# Side-chain replacements in a minibinder against a DUF2116 family protein

The target is a DUF2116 family Zn-ribbon domain-containing protein from Gammaproteobacteria.

Target sequence: MSGEEHAIELLLRSPRFDIDEIMELFDVGDREFRELARANPKIARLLEERRLGTLKPLAVQPHKCGVCGEWFLPYGADKQCSDPCKRTAQADRLVRAEERRRTIHASAQRLT

Starting binder sequence: SRAEAIRRAKRMTLDVLRRMERSGGASKMEDIQLAVLHEMLRRLKAGENPDAVFEKYAKYFPQ

Folding the sequences together gives this model.
């Protein structure tokens, strides 16, 4: 179980898998998992930090690009994976803004 | 089957984790692979076609 304990520690530091998913991956039930945490102080600490919301994630968390769907590691606050995808997202925002203006104008014309 | 596909994705997840353990830390690719495997599991559990899910994400897992 020691090698699996380190794998559990890595998963606990990631916000991506919840506790139930971790237990399912390792095929352990609630009782067995609690016993494992009791025997492993590092796992117990990570679980407490997750419960309190104070756990620092691993350095960089992968994101899915909203434009192309590719998984990437963001630089800074990037929401898109590349400059072409950033330009596409900006163009989509401008189109939606124009559509909102047309909808507001059309609705105002229907009022008497 | 969906159950078999879920078991395969779980095994792949454990394999990535074992590689991360042996290397003494996560590589950037292994971080991406974990995120992708989590998404694959979510789609499989939601009932998406297993062959389509594995084809969509195959590029993240070179042979």
């Amino acid at each position: 179980m020691s090698g699996e304990e380190h794998a559990i520690e890595l998963l606990l530091r990631s916000p991506r898998f919840d506790i139930d998913e971790i237990m399912e991956l390792f095929d352990v039930g609630d009782r067995e998992f609690r016993e494992l945490a009791r025997a492993n102080p590092k796992i117990a600490r990570l679980l407490e930090e997750r419960r309190l919301g104070t756990l620092k994630p691993l350095a960089v968390q992968p994101h899915k690009c909203g434009v192309c769907g590719e998984w990437f590691l963001p630089y800074g606050a990037d929401k898109q994976c590349s400059d072409p995808c950033k330009r596409t997202a900006q163009a989509d925002r401008l189109v939606r803004a124009e559509e909102r203006r047309r909808t507001i104008h059309a609705s105002a014309q229907r009022l008497t | 089957s969906r159950a078999e596909a879920i078991r395969r994705a779980k095994r792949m997840t454990l394999d990535v984790l074992r590689r991360m353990e042996r290397s003494g830390g996560a590589s950037k690719m292994e971080d991406i692979q974990l995120a992708v495997l989590h998404e694959m599991l979510r789609r499989l559990k939601a009932g998406e076609n297993p062959d389509a899910v594995f084809e969509k994400y195959a590029k993240y897992f070179p042979q």

All structures and binding outcomes here are predictions from modeled complexes, not measurements.

1. Problem: What is the effect of tryptophan in place of Tyr57, in helix 3 of the starting binder? Solution: It is predicted to weaken binding greatly. Tyr57 only grazes the target's Trp71, yet with tryptophan the binder cannot be placed reliably on the target. So slight a contact does not explain the result, though the larger ring may crowd its neighbors. The start remains the best design so far.

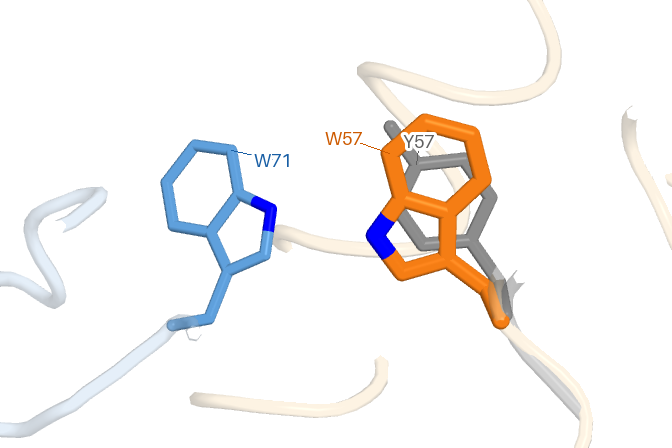
Tryptophan (orange) in place of Tyr57 (gray), overlaid on the earlier pose beside target Trp71 (blue). Only one of the repeated predictions is pictured each time, with dashes for its possible hydrogen bonds; a bond that most other predictions lack is treated as absent in the text.

2. Problem: How does the starting binder fare with arginine in place of Lys59, also in helix 3? Solution: The calculation strongly disfavors this design. Lys59 forms a salt bridge with the target's Glu70, and although arginine preserves the charge, the modeled complex becomes uncertain. Its broader guanidinium group may fit this spot poorly. Lysine stays.

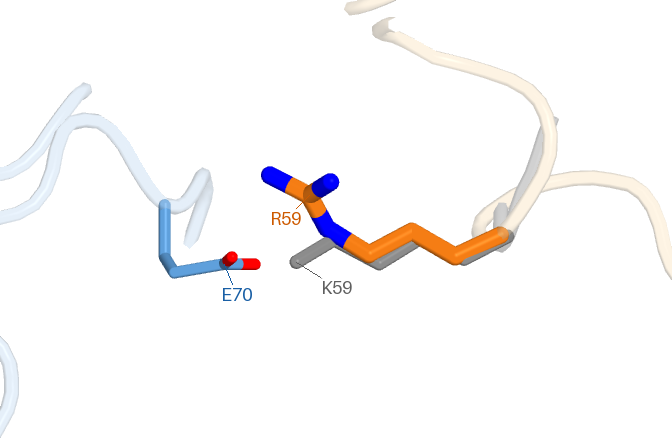
Arginine in place of Lys59, superimposed on the earlier pose with target Glu70.

3. Problem: What follows from tyrosine in place of Leu14 in binder helix 1, together with isoleucine in place of Glu39 in helix 2? Solution: By the model, the design is much less likely to bind than the start, and it is set aside. Leu14 rests against the target's Phe26, while Glu39 only brushes target Trp71. No dependable arrangement emerges for the new pair. A bulky, hydroxyl-bearing ring may suit the nonpolar patch poorly, but either replacement could be responsible.

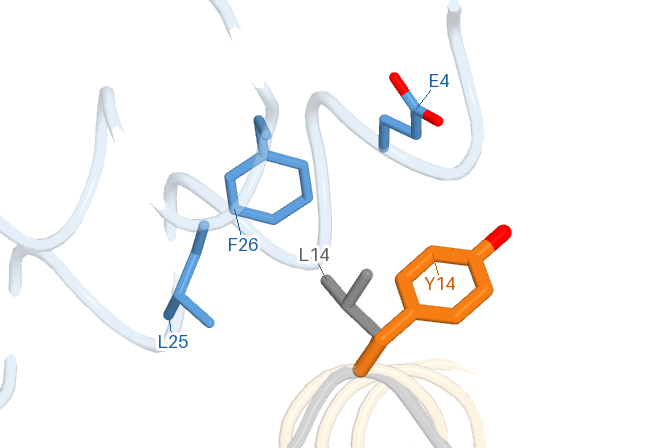
Tyrosine in place of Leu14, laid over the earlier pose with target Glu4, Leu25 and Phe26.

4. Problem: Binder helix 2 receives isoleucine in place of Val36. What is expected? Solution: The replacement is expected to reduce affinity sharply, so valine is retained. Val36 lies against the target's Trp71, and the isoleucine design has no well-defined position on the target. Both side chains are nonpolar and branched, which suggests that there is little room here for even an extra methylene group.

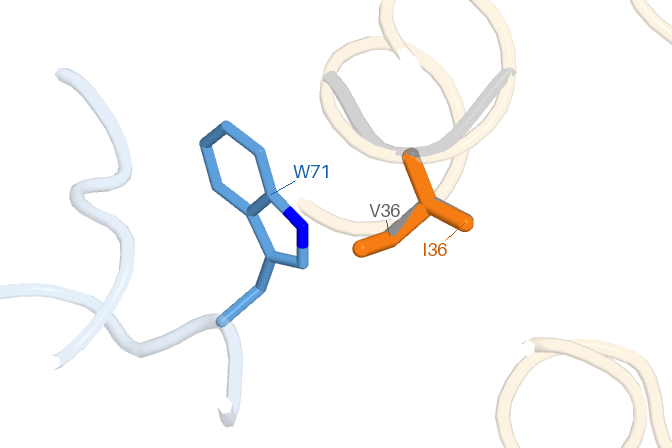
Isoleucine in place of Val36, overlaid on the earlier pose next to target Trp71.

5. Problem: How does a design with leucine in place of Thr13 and valine in place of Met20, both in binder helix 1, compare with the start? Solution: The pair is predicted to be highly deleterious and is dropped. Thr13 contacts the target's Leu25, and Met20 just reaches target Leu10. The new complex is too uncertain to read contacts from. Added bulk at position 13 or lost reach at position 20 could matter, but the effects cannot be separated.

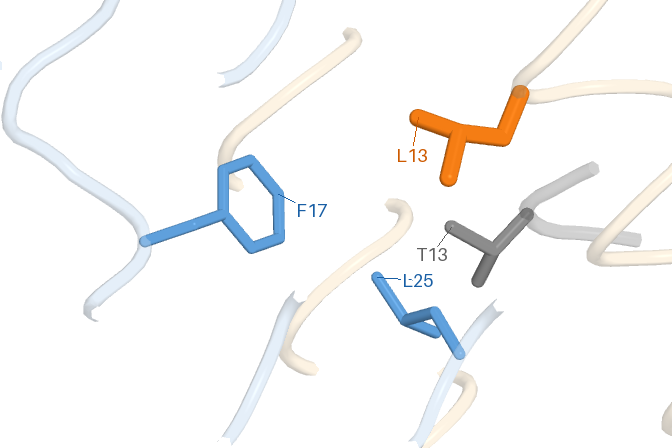
Leucine in place of Thr13, with target Phe17 and Leu25.

6. Problem: What happens with phenylalanine in place of Tyr60, in binder helix 3? Solution: Binding is predicted to weaken greatly, and tyrosine stays. Tyr60 hydrogen-bonds to the target's Glu70 and to the backbone of target Trp71, and also leans on that tryptophan. Phenylalanine keeps the ring but lacks the hydroxyl, and the model no longer settles on a binding mode. The hydroxyl's hydrogen bonds probably help locate this end of the binder.

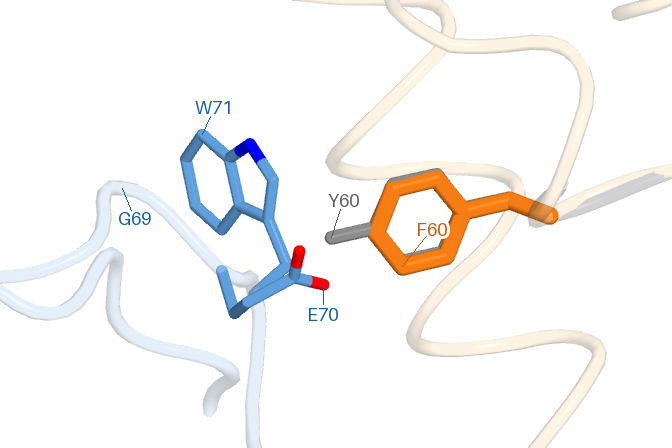
Phenylalanine in place of Tyr60, superimposed on the earlier pose with target Gly69, Glu70 and Trp71.

7. Problem: Suppose phenylalanine in place of Tyr60 comes with alanine in place of Leu34, in binder helix 2. What then? Solution: This design is strongly disfavored by the calculation relative to the start, and neither replacement is kept. Leu34 lightly touches the target's Arg16 and Phe17, and the altered binder again lacks a trustworthy placement. Losing the Tyr60 hydroxyl is enough for such an outcome, so little can be learned about alanine itself.

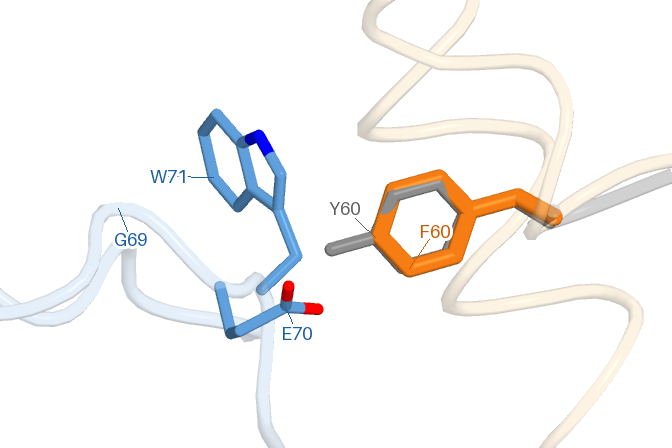
Phenylalanine in place of Tyr60 in the paired design, laid over the earlier pose with target Gly69, Glu70 and Trp71.

8. Problem: What is the effect of lysine in place of Arg43, in binder helix 2? Solution: It is predicted to strengthen binding greatly, and this becomes the best design so far. Arg43 holds its positive charge close to the target's Lys64, whereas Lys43 makes no lasting target contact. Binder Glu39 now forms a salt bridge with that target lysine and a hydrogen bond with target Trp71, and binder Leu17 gains contact with target Leu10. Since lysine is also positive, the likely benefit lies in where the charge sits: repulsion eases, leaving Lys64 free to pair with Glu39.

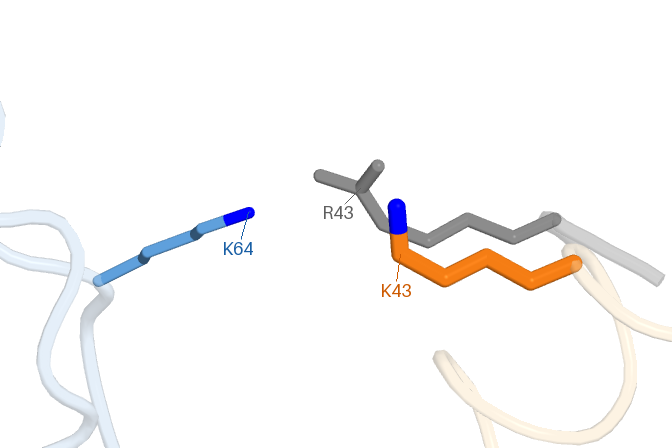
Lysine in place of Arg43, with target Lys64.

9. Problem: With Lys43 carried forward, how does the binder respond to leucine in place of Ile32, in helix 2? Solution: The model makes it much less likely to bind, so isoleucine remains. Ile32 nestles against the target's Pro62, Phe72 and Leu73. Leucine keeps Phe72 and Leu73 but trades Pro62 for target Trp71, and binder Leu34 loses contact with target Leu11 and Phe17. The isomers are equal in size, so the position of the branch probably affects how the helix is seated.

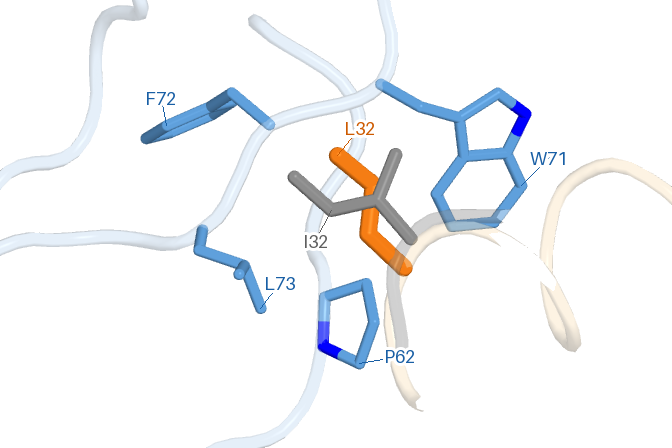
Leucine in place of Ile32, among target Pro62, Trp71, Phe72 and Leu73.

10. Problem: Binder helix 2 takes glutamine in place of Arg42. How does this compare with the best design so far? Solution: The replacement is predicted to be about neutral and is not adopted. Arg42 forms a salt bridge with the target's Glu21, and glutamine hydrogen-bonds to the same residue. An uncharged polar partner apparently serves this carboxylate about as well.

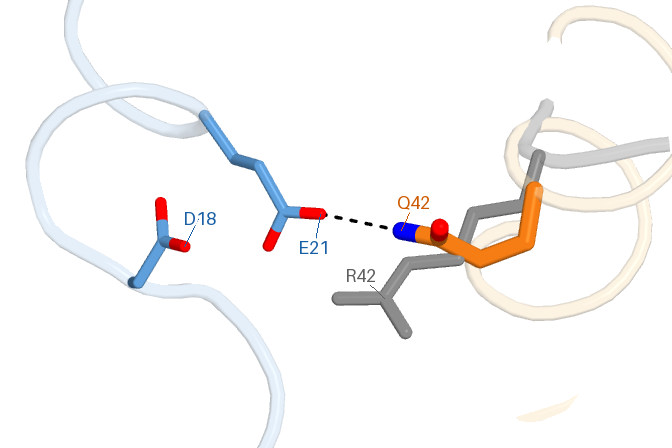
Glutamine in place of Arg42, with target Asp18 and Glu21.

11. Problem: What is expected of arginine in place of Lys10, in binder helix 1? Solution: It is expected to reduce affinity substantially, and lysine is kept. Either side chain lies along the target's Glu24 and Leu25 and forms a salt bridge with Glu24. Elsewhere, binder His38 loses its packing against target Glu21, but the contacts do not readily explain so large an effect.

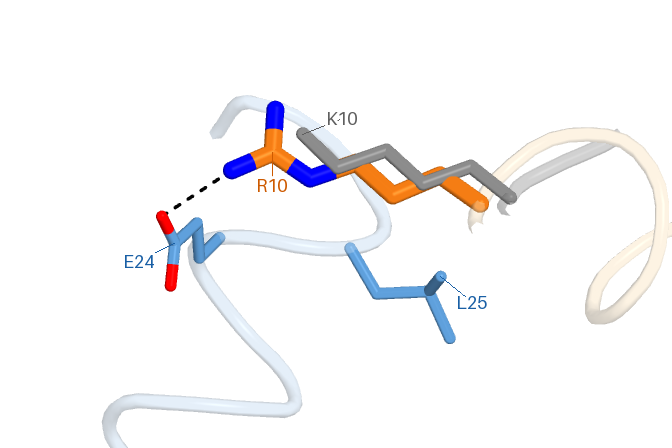
Arginine in place of Lys10, beside target Glu24 and Leu25.

12. Problem: How does a design fare with tyrosine in place of Arg18 and valine in place of Glu21, both in binder helix 1? Solution: It is favored by the calculation and becomes the best design so far. Arg18 has no persistent target contact, while Tyr18 lies against the target's Gly3 and Glu4. Val21 gives up the glutamate's hydrogen bond to target His6, but still touches that residue and adds target Ala7. Binder Thr13 gains target Phe17, whereas binder Leu17 loses target Ala7 and Leu10, and binder Leu34 loses target Leu11. More nonpolar coverage of the target's N-terminal helix may outweigh these losses, though neither replacement can be credited alone.

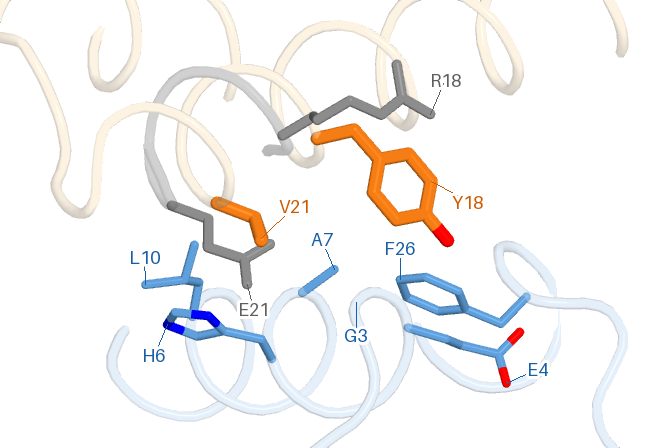
Tyrosine in place of Arg18 and valine in place of Glu21, with target Gly3, Glu4, His6 and Ala7.

13. Problem: The binder now carries Tyr18, Val21 and Lys43. What follows from glutamine in place of Met20 in helix 1 and tryptophan in place of Glu39 in helix 2? Solution: Together they are predicted to be highly deleterious, and both are discarded. Met20 contacts the target's Leu10, while Glu39 pairs with target Lys64 and both hydrogen-bonds to and rests on target Trp71. The new design yields no credible docked arrangement. Tryptophan cannot supply the salt bridge and glutamine makes a nonpolar contact more polar, so both may contribute.

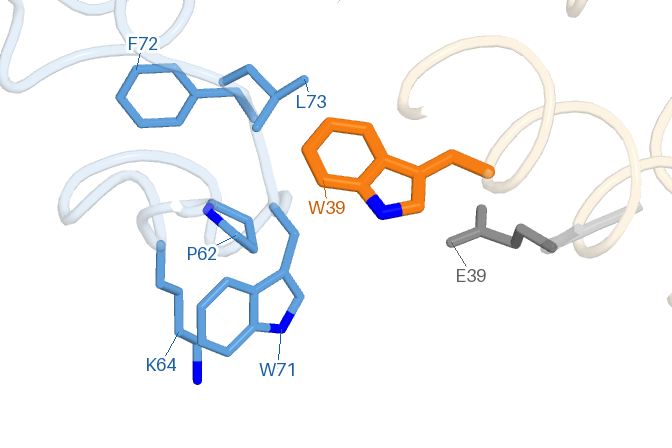
Tryptophan in place of Glu39, with target Pro62, Lys64, Trp71, Phe72 and Leu73.

14. Problem: What does histidine in place of the binder's Glu39 do as a single replacement? Solution: It is predicted to weaken binding greatly, so glutamate stays. Histidine holds no steady contact with the target, giving up the links to Lys64 and Trp71, and the binder shifts. Its Met29 and Ile32 reach target Tyr75, and its Lys59 hydrogen-bonds to the backbone of target Cys81. Meanwhile binder Lys28 leaves target Leu73, and Ile32 leaves target Pro62 and Phe72. The carboxylate seems to keep helix 2 in register, and the new contacts apparently do not make up for it.

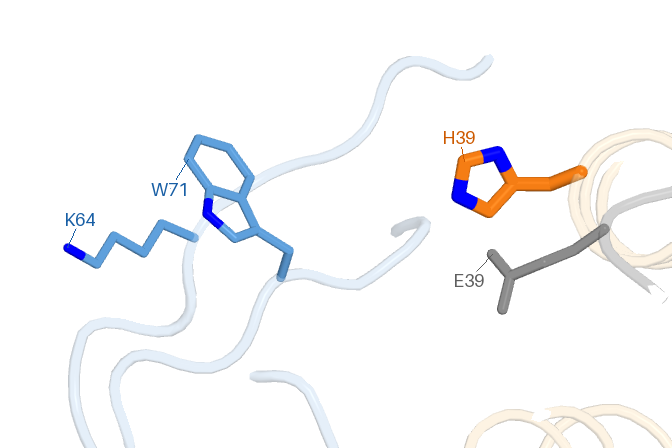
Histidine in place of Glu39, with target Lys64 and Trp71.

15. Problem: Consider tyrosine in place of Leu17 in binder helix 1, with leucine in place of Asp31 in helix 2. What is the outcome? Solution: By the model, this design is far less likely to bind, and it is not carried forward. Leu17 sits against the target's Leu11, and Asp31 skims target Ala59, Val60 and Pro62. With the replacements, the binder's position is unresolved. Tyrosine may be too large for the leucine's niche, but a cost at position 31 cannot be excluded.

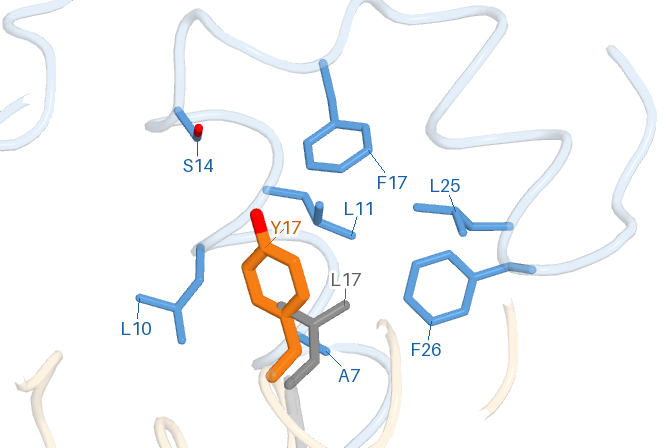
Tyrosine in place of Leu17, with target residues including Ala7, Leu10, Leu11 and Phe17.

16. Problem: What happens with phenylalanine in place of Leu14 in binder helix 1 and aspartate in place of Leu34 in helix 2? Solution: The calculation strongly disfavors the pair, and both leucines remain. Leu14 meets the target's Leu25 and Phe26, while Leu34 lies at the fringe of target Leu11, Arg16 and Phe17. No reliable complex is obtained. The ring may overfill its site, or aspartate may bring charge too near nonpolar groups. As in design 3, the aromatic residue at position 14 is not tested alone.

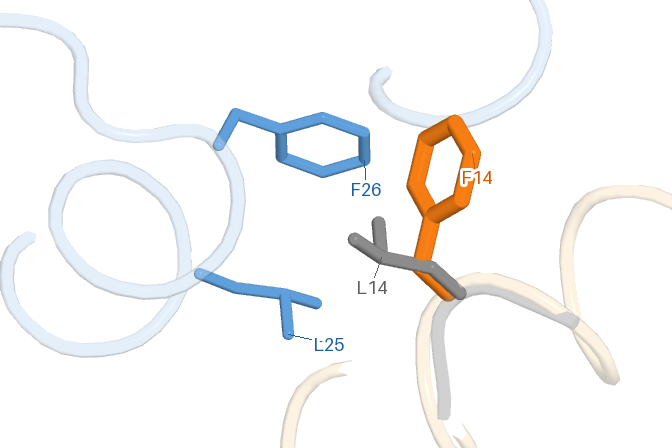
Phenylalanine in place of Leu14, overlaid on the earlier pose with target Leu25 and Phe26.

17. Problem: How does the binder fare with glycine in place of Asp31, in helix 2? Solution: The replacement is expected to reduce affinity and is not kept. Asp31 makes only glancing contact with the target's Ala59, Val60 and Pro62, and glycine only with Pro62. Binder Leu34 actually gains contact with target Leu11 and Phe17, so the contacts offer little explanation. Glycine's flexibility may destabilize the helix.

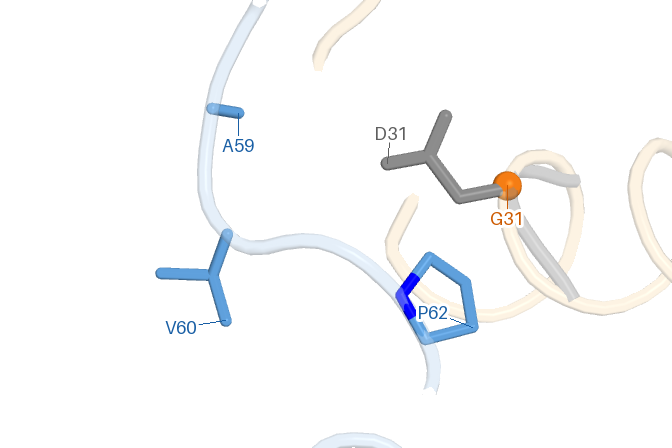
Glycine in place of Asp31, with target Ala59, Val60 and Pro62.

18. Problem: What is the effect of threonine in place of Lys59, in binder helix 3? Solution: It is predicted to be roughly neutral, leaving the best design so far unchanged. The salt bridge to the target's Glu70 disappears, and threonine finds no regular partner. That bridge therefore seems dispensable here. The arginine result in design 2 may reflect its shape more than a lost bridge, although that design has a different parent.

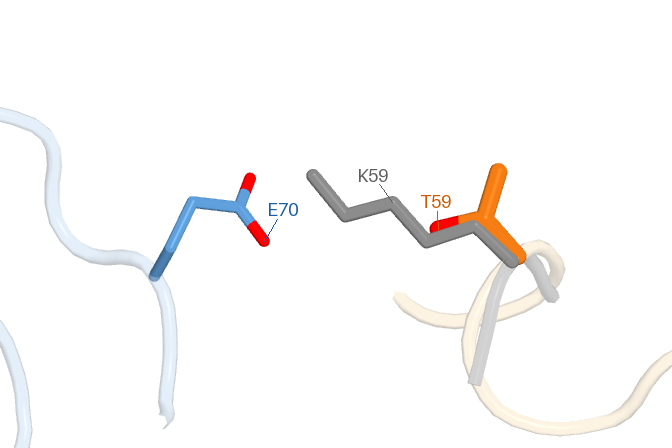
Threonine in place of Lys59, with target Glu70.

19. Problem: Binder helix 2 receives phenylalanine in place of Val36 and asparagine in place of Arg42. What is expected? Solution: Binding is predicted to weaken greatly, and neither replacement is adopted. Phe36 contacts the target's Pro62 instead of Trp71. Asn42 scarcely reaches target Glu21, whereas Arg42 forms salt bridges with it and with target Asp18. Binder Thr13, Lys28 and Ala35 also lose target Phe17, Leu73 and Trp71, respectively. Crowding at position 36 would agree with design 4, but asparagine is shorter than the glutamine tolerated at position 42 and may share the blame.

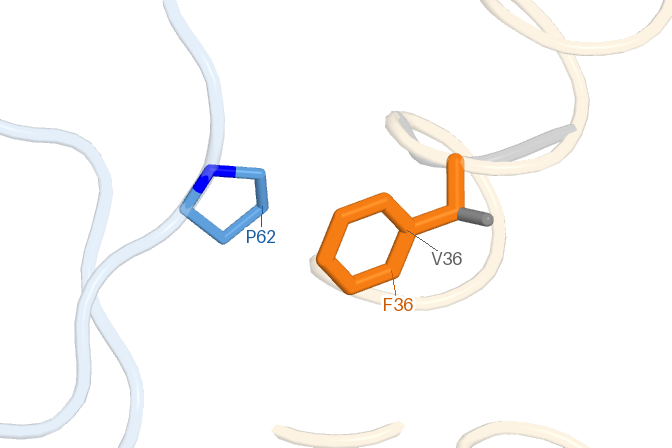
Phenylalanine in place of Val36 near target Pro62, with the earlier binder laid onto the new pose.

The best design overall is design 12, with tyrosine in place of Arg18, valine in place of Glu21 and lysine in place of Arg43. By the model it is far more likely to bind than the start, and its interface is predicted with confidence.

Final binder sequence: SRAEAIRRAKRMTLDVLYRMVRSGGASKMEDIQLAVLHEMLRKLKAGENPDAVFEKYAKYFPQ

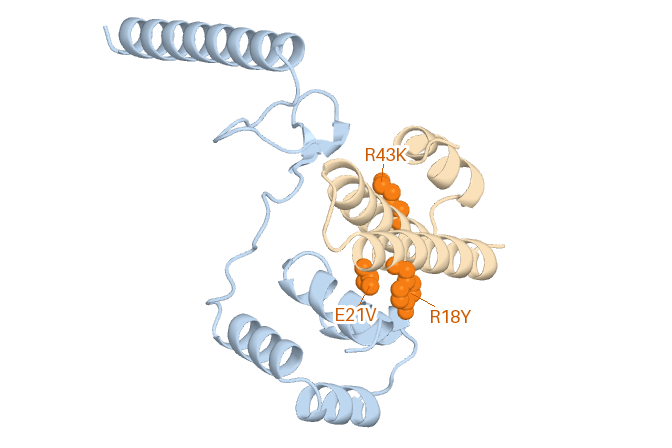
The whole final complex, with the target pale blue, the binder pale orange and the side chains that differ from the start as orange spheres.

What does this target want from a binder? Along binder helix 1, the predictions favor a largely nonpolar face: Thr13, Leu14, Leu17 and Met20 cover the target's Leu10, Leu11, Phe17, Leu25 and Phe26. An aromatic residue at position 18 together with a small hydrophobic one at 21 suits the target's N-terminal helix, and lysine is preferred to arginine at position 10, opposite target Glu24.

Around the target's Trp71, the predictions favor close-fitting aliphatic side chains at binder positions 32, 35 and 36, a glutamate at 39 to pair with target Lys64, and a tyrosine at 60 with its hydrogen-bonding hydroxyl. Binder His38, Arg42 and Lys45 offer polar or positive partners to the target's acidic Asp18, Glu21 and Glu24, although the salt bridges from positions 42 and 59 each appear replaceable.

The predictions argue against arginine at binder position 43, near target Lys64, and also against arginine at 59, tryptophan at 57, leucine at 32, extra bulk at 36 and glycine at 31. Aromatic residues at 14 and 17 are suspect, though seen only alongside other replacements. Against this target, even chemically similar side chains can differ greatly in predicted binding.